# Nanobody designs against a DUF6948 domain-containing protein

The target was a DUF6948 domain-containing protein, and the sequence used may represent just one domain of it. The binder was a 113-residue nanobody (VHH).

Target sequence: MTIIDDLKKTINDLQEVINEKKDENNLEQYEYVIVRTYSSGVFAGYLISNENREITLKQARRIWYWAGAASLSQLAMEGTSKPEECKFPCPVDKIVLSLGSNDAEIISVTKKAKKSIEEVKEWKA

Starting nanobody: EVQLVESGGGVVQPGGSLRLSCVASRISISGIAMAWYRQTPGNQRDWLATITSEGDATYADSVKGRFTVSRDNAKNTVYLQMNSLRPEDTALYYCRDLRHHYWGQGTLVTVSS

The predicted pose of the binder on its target:
């Protein structure tokens, strides 16, 4: 194996890493969901992965408190009629939800509901 | 064991059309977003299209206007209609389950005169 072959392999490996980061940041490819966990709370964000008892979300907003919907089902289907009463903290770039032995609900969010949820102002202390 | 099986690939001339199918087994695609990707040798898989459980579609700029994703939940199947094919569309095409992140094994599309 020559030095040139080693350099080519290194270049290919680096390019693969760069492409993976680029693909992960393209959120258009992923589903926007609401996740209700047993013990870690409720989040809305892009579902990047769901494996090994871990759910990874990007641009995730914690749903600390919601109003203007009777349930998370209505929130996921219709959004909120009272966005000013909702308490959604600032989005985080990425969150990993470790489920352990517990289950979670992953709820599909309609296009209308996504817009409504995203337009809720950041709740700050 | 969950399986996604793509079919409908083949050889077609530039400007031609193909319809790809992705049939799921051991999992219902109802309520699940599904996506299509393609891969050329030596490159990462490129995202092409996503269809939500409600049937809303989004597309990569490179295929917008030429490709259409659709679903038939009763047949547990997702389709990719590819029109106005170009030599650069030659690739191995994959479908993907966006809820559980399963992949199919791919179907080959070759666009050549």
């Amino acid at each position: 194996m020559t030095i040139i072959d080693d350099l080519k392999k290194t270049i290919n490996d680096l390019q693969e890493v760069i492409n993976e980061k680029k693909d992960e940041n393209n959120l258009e490819q992923y589903e926007y969901v609401i996740v209700r966990t047993y013990s870690s709370g409720v989040f809305a964000g892009y579902l990047i992965s769901n494996e090994n008892r871990e759910i990874t979300l990007k641009q995730a907003r914690r749903i600390w408190y919601w109003a203007g919907a009777a349930s998370l089902s209505q929130l996921a289907m219709e959004g909120t009629s009272k966005p000013e009463e909702c308490k959604f903290p600032c989005p985080v770039d990425k969150i990993v939800l470790s489920l352990g032995s517990n289950d979670a609900e992953i709820i599909s969010v309609t296009k209308k509901a996504k817009k409504s949820i995203e337009e809720v102002k950041e709740w700050k202390a | 064991e969950v399986q996604l099986v793509e079919s409908g690939g083949g050889v077609v001339q530039p400007g031609g059309s193909l319809r790809l199918s992705c049939v799921a087994s051991r999992i219902s695609i109802s309520g699940i977003a599904m996506a299509w990707y393609r891969q050329t040798p030596g490159n990462q898989r490129d995202w092409l299209a996503t269809i939500t459980s409600e049937g809303d579609a989004t597309y990569a700029d490179s295929v917008k206007g030429r490709f259409t994703v659709s679903r038939d939940n009763a047949k547990n199947t997702v389709y990719l209609q590819m029109n106005s094919l170009r030599p650069e569309d030659t690739a191995l095409y994959y479908c993907r389950d966006l809820r559980h992140h399963y992949w199919g094994q791919g179907t080959l599309v070759t666009v050549s005169s």

The site included a helical stretch and loop at target E28 to E31, strand residues around L47 to S49, and the segment from I106 to K114. Nanobody residues are numbered sequentially along the chain, and every mutation belongs to the nanobody. All structures and effects on binding were computed, so however reasonable they look, none has been measured.

## The contacts around target E28

The first design combined D56N and Y59L in CDR2 with R96K in CDR3. The original residues only grazed the target: D56 at K111, Y59 at E28, and R96 at Q29, Y30 and I48. The result was expected to be a far weaker binder than the start. The model could not place it reliably, and such faint original contacts did not explain the loss.

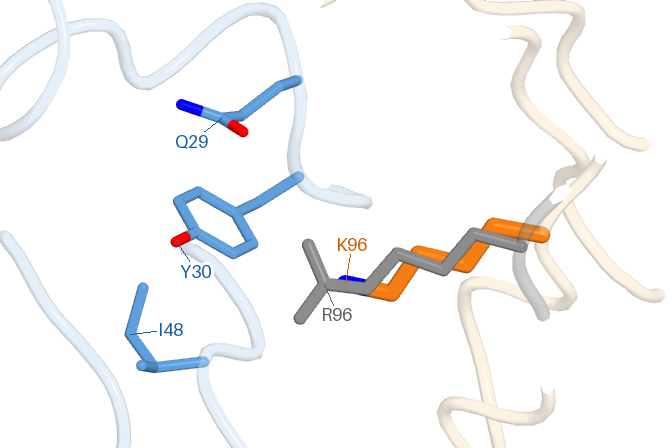
R96K beside target Q29, Y30 and I48, with the old side chain in gray, the new one in orange and the target's residues in blue. Throughout, dashed lines are the polar contacts of just the one model drawn; some don't hold up in repeat predictions, and the text doesn't count them.

The next design made I32H in CDR1 and A57T and T58S in CDR2. I32 and A57 had no lasting contact with the target, and T58 brushed its E28. Predicted affinity stayed about the same. S58 hydrogen-bonded to the backbone of target E28, T57 came just within reach of target K111, and H32 made no consistent contact. The starting design was kept.

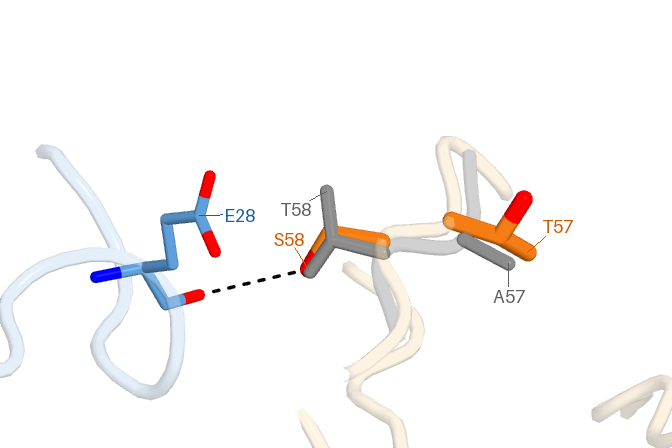
T58S and A57T, shown with target E28.

T58A alone removed the hydroxyl and a methyl from the threonine that skimmed target E28. It was predicted to be harmless, though no help either. Alanine kept the same faint contact, suggesting that the hydroxyl had contributed little.

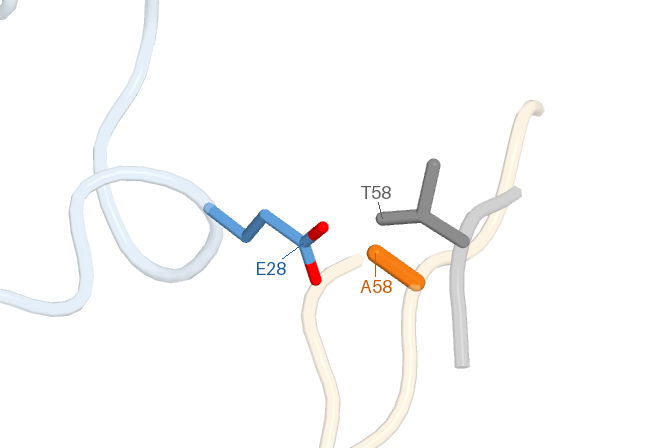
T58A next to target E28.

T58V replaced that threonine, still lightly touching target E28, with a nonpolar residue of similar shape. By the model, binding was about as likely as before. Valine sat more snugly against E28, but this contact apparently mattered little, and T58 stayed.

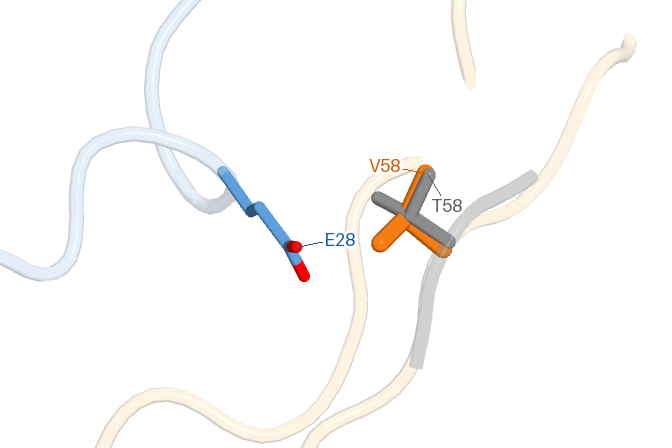
T58V alongside target E28.

## The surface around target S108

S53F put an aromatic ring in CDR2, where serine had only just reached target S108. This mutation was expected to enhance affinity. F53 lay against target M77, S108, V109 and T110, probably covering nonpolar surface that serine was too small to reach. Elsewhere, binder T50 and E54 gained hydrogen bonds to the backbone of target E28 and K111, respectively. Binder L98 met target Y30, while framework Q44 left target N19. This became the best design so far.

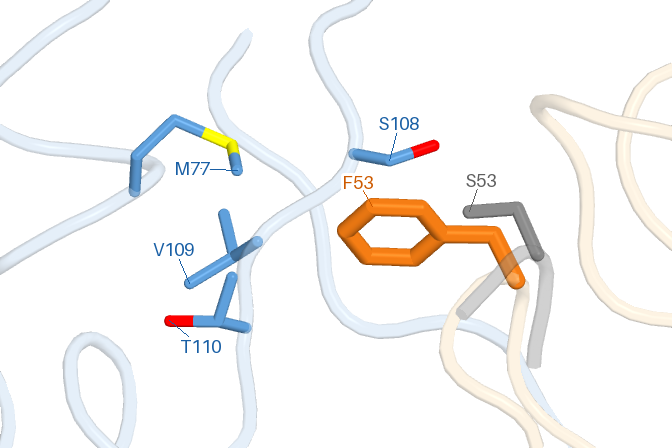
S53F with target M77, S108, V109 and T110.

R99K changed a CDR3 arginine that formed a salt bridge with target E31, rested on I106, and hydrogen-bonded to S108 and the I106 backbone. The swap was predicted to be harmful. Lysine still touched target I106 and bonded to S108, and its backbone bonded to target N50, but the salt bridge and the I106 hydrogen bond were gone. Arginine's broad guanidinium group can serve several partners at once, which lysine's amine probably could not match. R99 was retained.

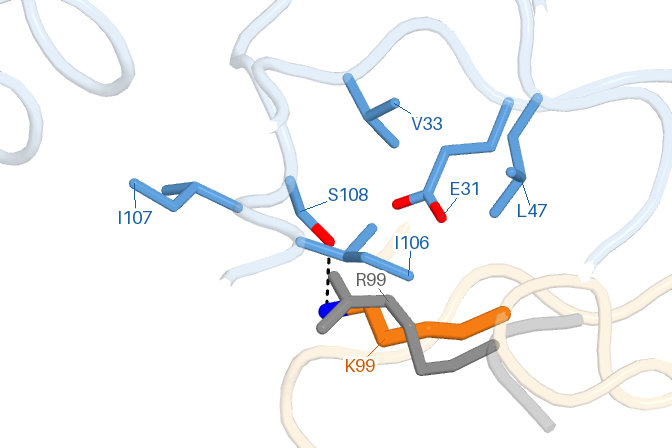
R99K among target E31, V33, L47, I106, I107 and S108.

## The loop at target Y30 and E31 and its neighbors

A33G, T52F and H101M changed all three CDRs together. A33 had rested against target E31, T52 had no stable partner, and H101 touched target L47 and S49 and hydrogen-bonded to the I48 backbone. The design was expected to be a stronger binder. G33 bonded to target E31 through its backbone, F52 leaned on the same glutamate, and M101 lay across target Y30, L47, I48 and S49. Added nonpolar contact may have outweighed the lost histidine bond, although no single mutation could be credited. All three were carried forward.

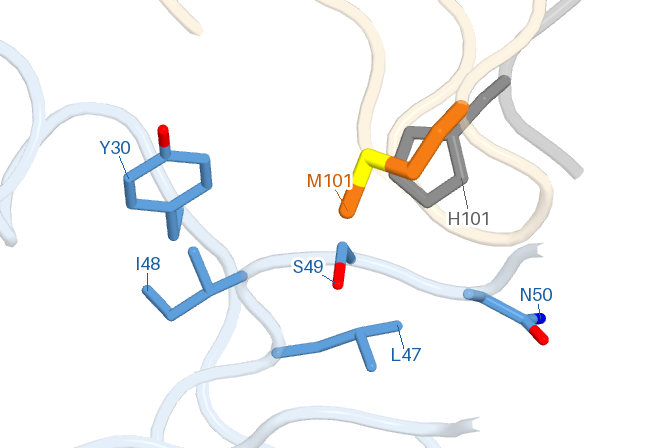
H101M with target Y30, L47, I48, S49 and N50.

T58N revisited binder T58, which now hydrogen-bonded to the backbone of target E28. It was expected neither to help nor to hurt. Asparagine preserved the bond and added some contact with E28, in keeping with a position tolerant of small side chains. The mutation was not kept.

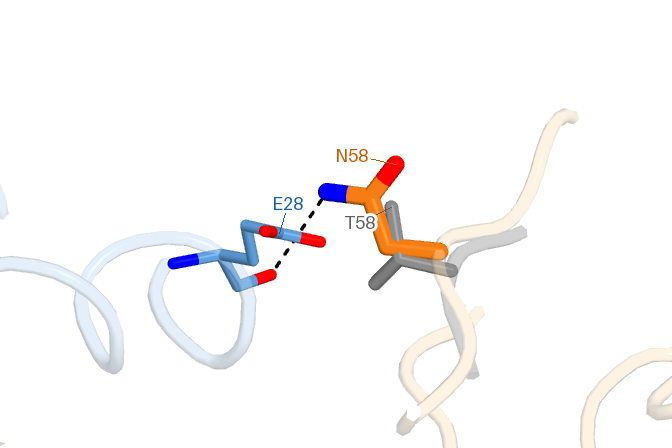
T58N beside target E28.

Another design combined G33L, Y59I and L98R. Both G33, through a backbone hydrogen bond, and L98, through its side chain, had engaged target E31, while Y59 skimmed target E28. By the model, this design was much less likely to bind than the best design so far. No dependable bound arrangement emerged. Leucine may have crowded position 33, but the other mutations could equally have been responsible.

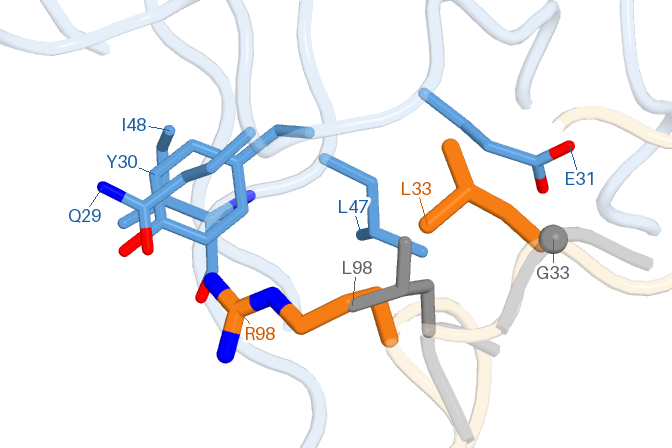
L98R and G33L, laid onto the earlier design's pose, with target Q29, Y30, E31, L47 and I48.

## Charged and polar contacts near target K111 and E28

E54Q, D56Y and R99Y each removed a charge. E54 had touched target T110 and bonded to the K111 backbone, and D56 formed a salt bridge with K111. R99 lay on target I106 and hydrogen-bonded to its backbone, to S108 and to N50. Together the mutations were expected to reduce affinity. Q54 kept the glutamate's contacts, but Y56 merely leaned on target K111, and Y99 lost the bonds to target I106 and S108. Those polar losses were a plausible cause, consistent with R99K, and the design was set aside.

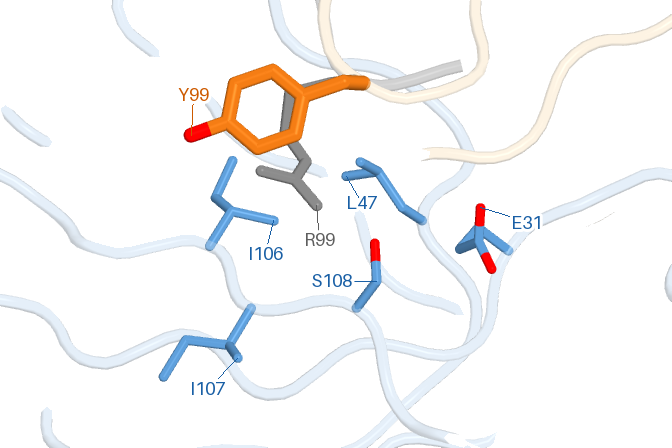
R99Y with target E31, L47, I106, I107 and S108.

G33D and D56V altered the glycine whose backbone bonded to target E31 and the aspartate paired with target K111. The combination was expected to hurt severely. The model found no convincing placement for this nanobody. An aspartate beside target E31 could have brought crowding and charge repulsion, while valine could not form the salt bridge. Neither mutation was kept.

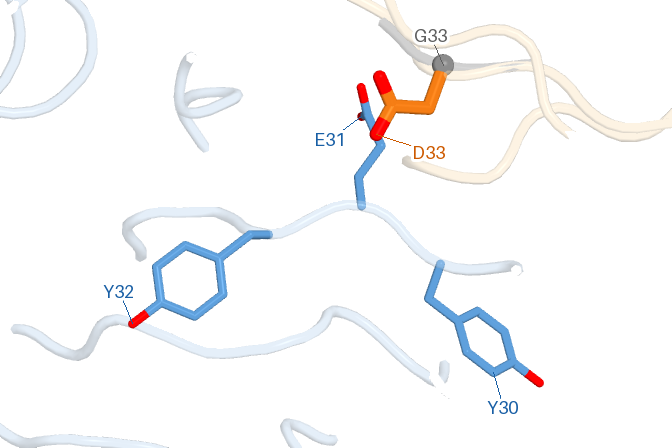
G33D, laid onto the earlier design's pose, near target Y30, E31 and Y32.

Y59F took the hydroxyl off a tyrosine in marginal contact with target E28. No real change in affinity was expected. Phenylalanine grazed E28 in the same way, so the hydroxyl seemed dispensable, and Y59 remained. Both designs that had removed this ring fared badly, but each had carried other mutations.

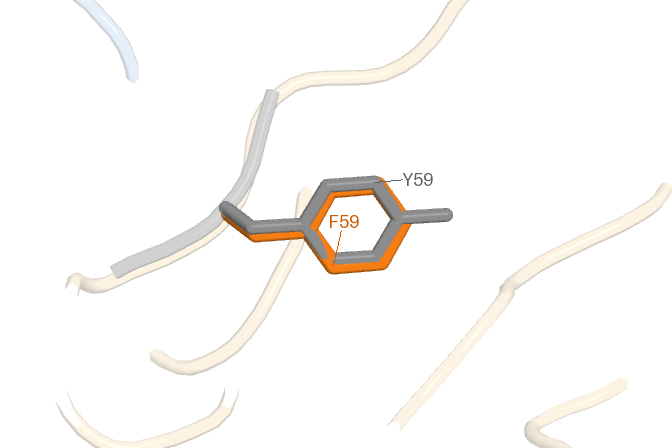
Y59F, with no target residue close enough to be drawn.

G33A restored the original alanine and came paired with T50K in CDR2. G33 had its backbone bond to target E31, while T50 touched target Q29 and hydrogen-bonded to its backbone. The pair was predicted to be helpful. A33 kept the backbone bond and added side-chain contact with E31. K50 formed a salt bridge with target E28 and bonded to the backbone of E28 and Y30. Meanwhile, binder F52 moved from target E31 to T110, K111 and K114. A long, positive side chain probably suited this acidic stretch, although its effect was not isolated. This became the best design so far.

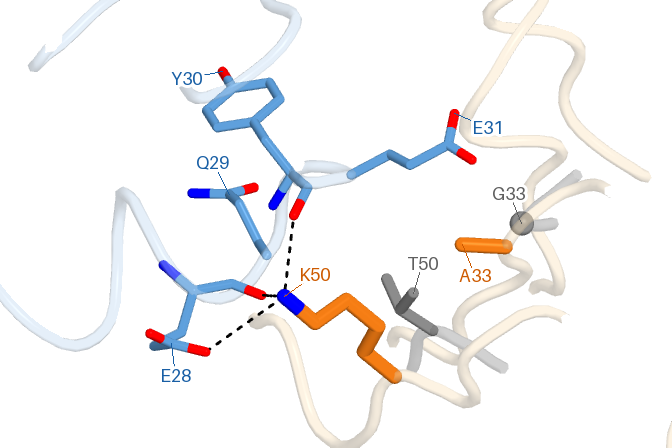
T50K and G33A with target E28, Q29, Y30 and E31.

## CDR2 and the segment from target S108 to K114

F53I, D56T and L98I were made together. F53 had covered target M77, S108, V109 and T110, D56 now rested against target K111, and L98 against target Y30. A much weaker binder was expected from this combination. I53 reached only S108 and T110, T56 stayed on K111, and I98 shifted to target E31. Isoleucine probably covered too little of the surface under the ring, though the other mutations may have contributed. The design was dropped.

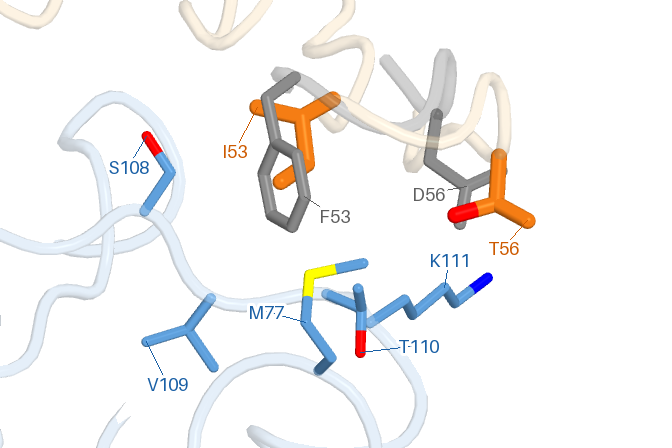
F53I and D56T with target M77, S108, V109, T110 and K111.

K50T, F52D and F53S replaced the lysine bonded to target E28 and Y30, the ring on target T110, K111 and K114, and the ring spanning target M77 and S108 to T110. These mutations were expected to reduce affinity sharply. T50 returned to target Q29, D52 found no consistent partner, and S53 only brushed target S108. Binder E54, A57 and T58 also lost contacts with target K111. Much of the CDR2 interface had gone, the likely reason for the decline, and none of the changes was kept.

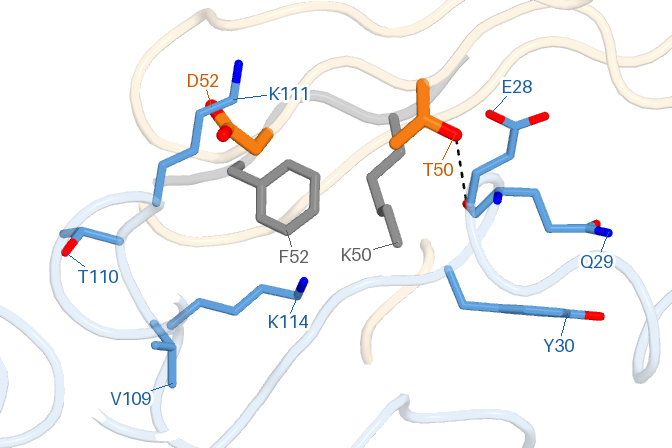
K50T and F52D with target E28, Q29, Y30, V109, T110, K111 and K114.

G31Q in CDR1 was combined with F53L and E54K. The backbone of binder G31 had bonded to target S108, F53 covered its patch around target M77 and V109, and E54 touched target T110 and bonded to the K111 backbone. By the model, binding became far less likely. Q31 kept the backbone bond, but L53 missed M77 and V109, as isoleucine had. K54 lost the K111 bond and only grazed target M77 and T110. Poorer coverage and a positive charge near the target's lysines may both have mattered, and the design was not adopted.

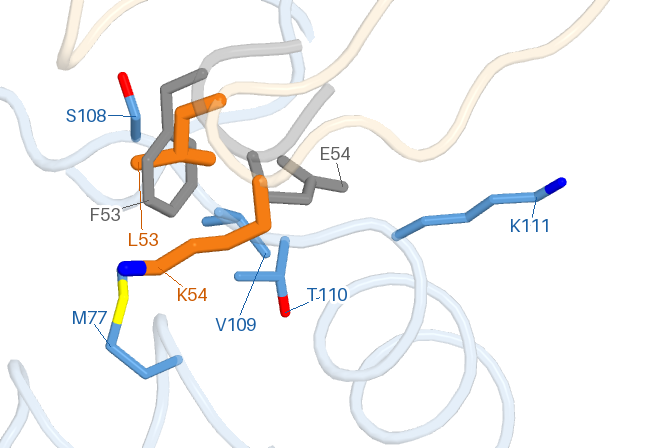
F53L and E54K with target M77, S108, V109, T110 and K111.

K50N, F52T and T58R changed the lysine bonded to target E28 and Y30, the ring against target T110, K111 and K114, and a threonine now touching K111. The set was predicted to be harmful. Binder N50 kept only a bond to the backbone of target E28, and T52 made no lasting contact. R58 took over the salt bridge with E28, which apparently did not offset the losses at 50 and 52. The best design so far stood.

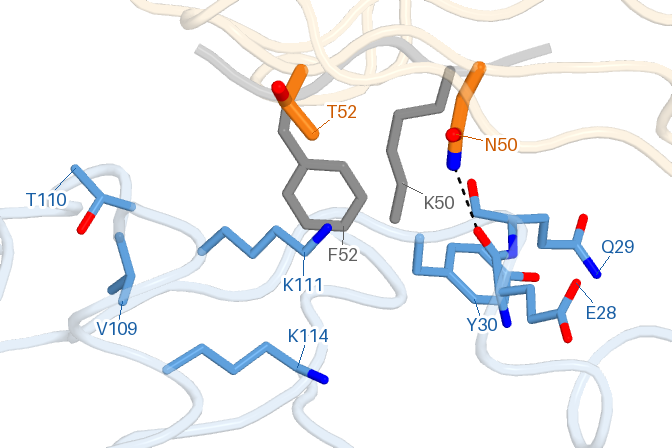
K50N and F52T with target E28, Q29, Y30, V109, T110, K111 and K114.

G31V and F52M replaced the glycine whose backbone bonded to target S108 and the ring lying on target T110, K111 and K114. This design was expected to bind more weakly. V31 preserved the bond, but M52 only skimmed target V109, and binder A57 and T58 lost touch with target K111. Flexible methionine may have been a poor substitute for a flat ring, although a cost from valine could not be excluded. Neither mutation was retained.

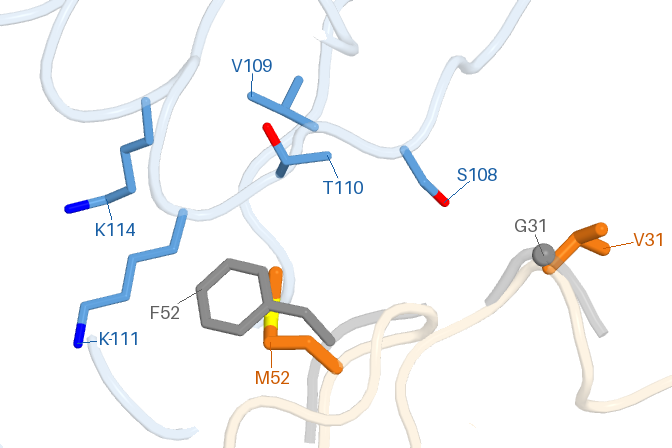
F52M and G31V with target S108, V109, T110, K111 and K114.

## What the predictions favored

The best design overall came from the G33A and T50K step and differed from the start by T50K, T52F, S53F and H101M. It was expected to be a far stronger binder than the starting nanobody, and its interface was modelled with confidence.

Final nanobody: EVQLVESGGGVVQPGGSLRLSCVASRISISGIAMAWYRQTPGNQRDWLAKIFFEGDATYADSVKGRFTVSRDNAKNTVYLQMNSLRPEDTALYYCRDLRHMYWGQGTLVTVSS

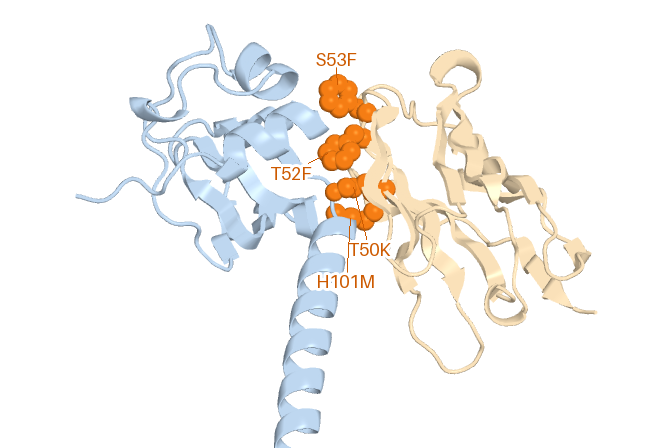
The whole final complex, with the target in pale blue, the binder in pale orange and the side chains that differ from the start as orange spheres.

The predictions favored aromatic rings at binder positions 52 and 53, the first against target T110, K111 and K114 and the second over target M77 and S108 to T110. Only the gain from F53 was isolated by a single mutation. They also favored arginine at 99, linking target E31, I106 and S108, where even lysine fell short. With less certainty, they supported lysine at 50 for target E28 and the nearby backbone, and methionine at 101 for target L47 and I48. Framework Y37 and W47 met the target's E28 and Q29 stretch in both the starting and final designs but were never varied.

Position 33 fared well as glycine or alanine, and position 58 tolerated various small side chains without predicted benefit. The clearest things to avoid were replacing R99 and giving up either CDR2 ring, even for another nonpolar residue. Bulk or negative charge at 33, loss of the ring at 59, and substitutions at 31, 54, 56, 96 or 98 also appeared only in designs predicted to bind more weakly, but always alongside other mutations, so their individual costs remained uncertain.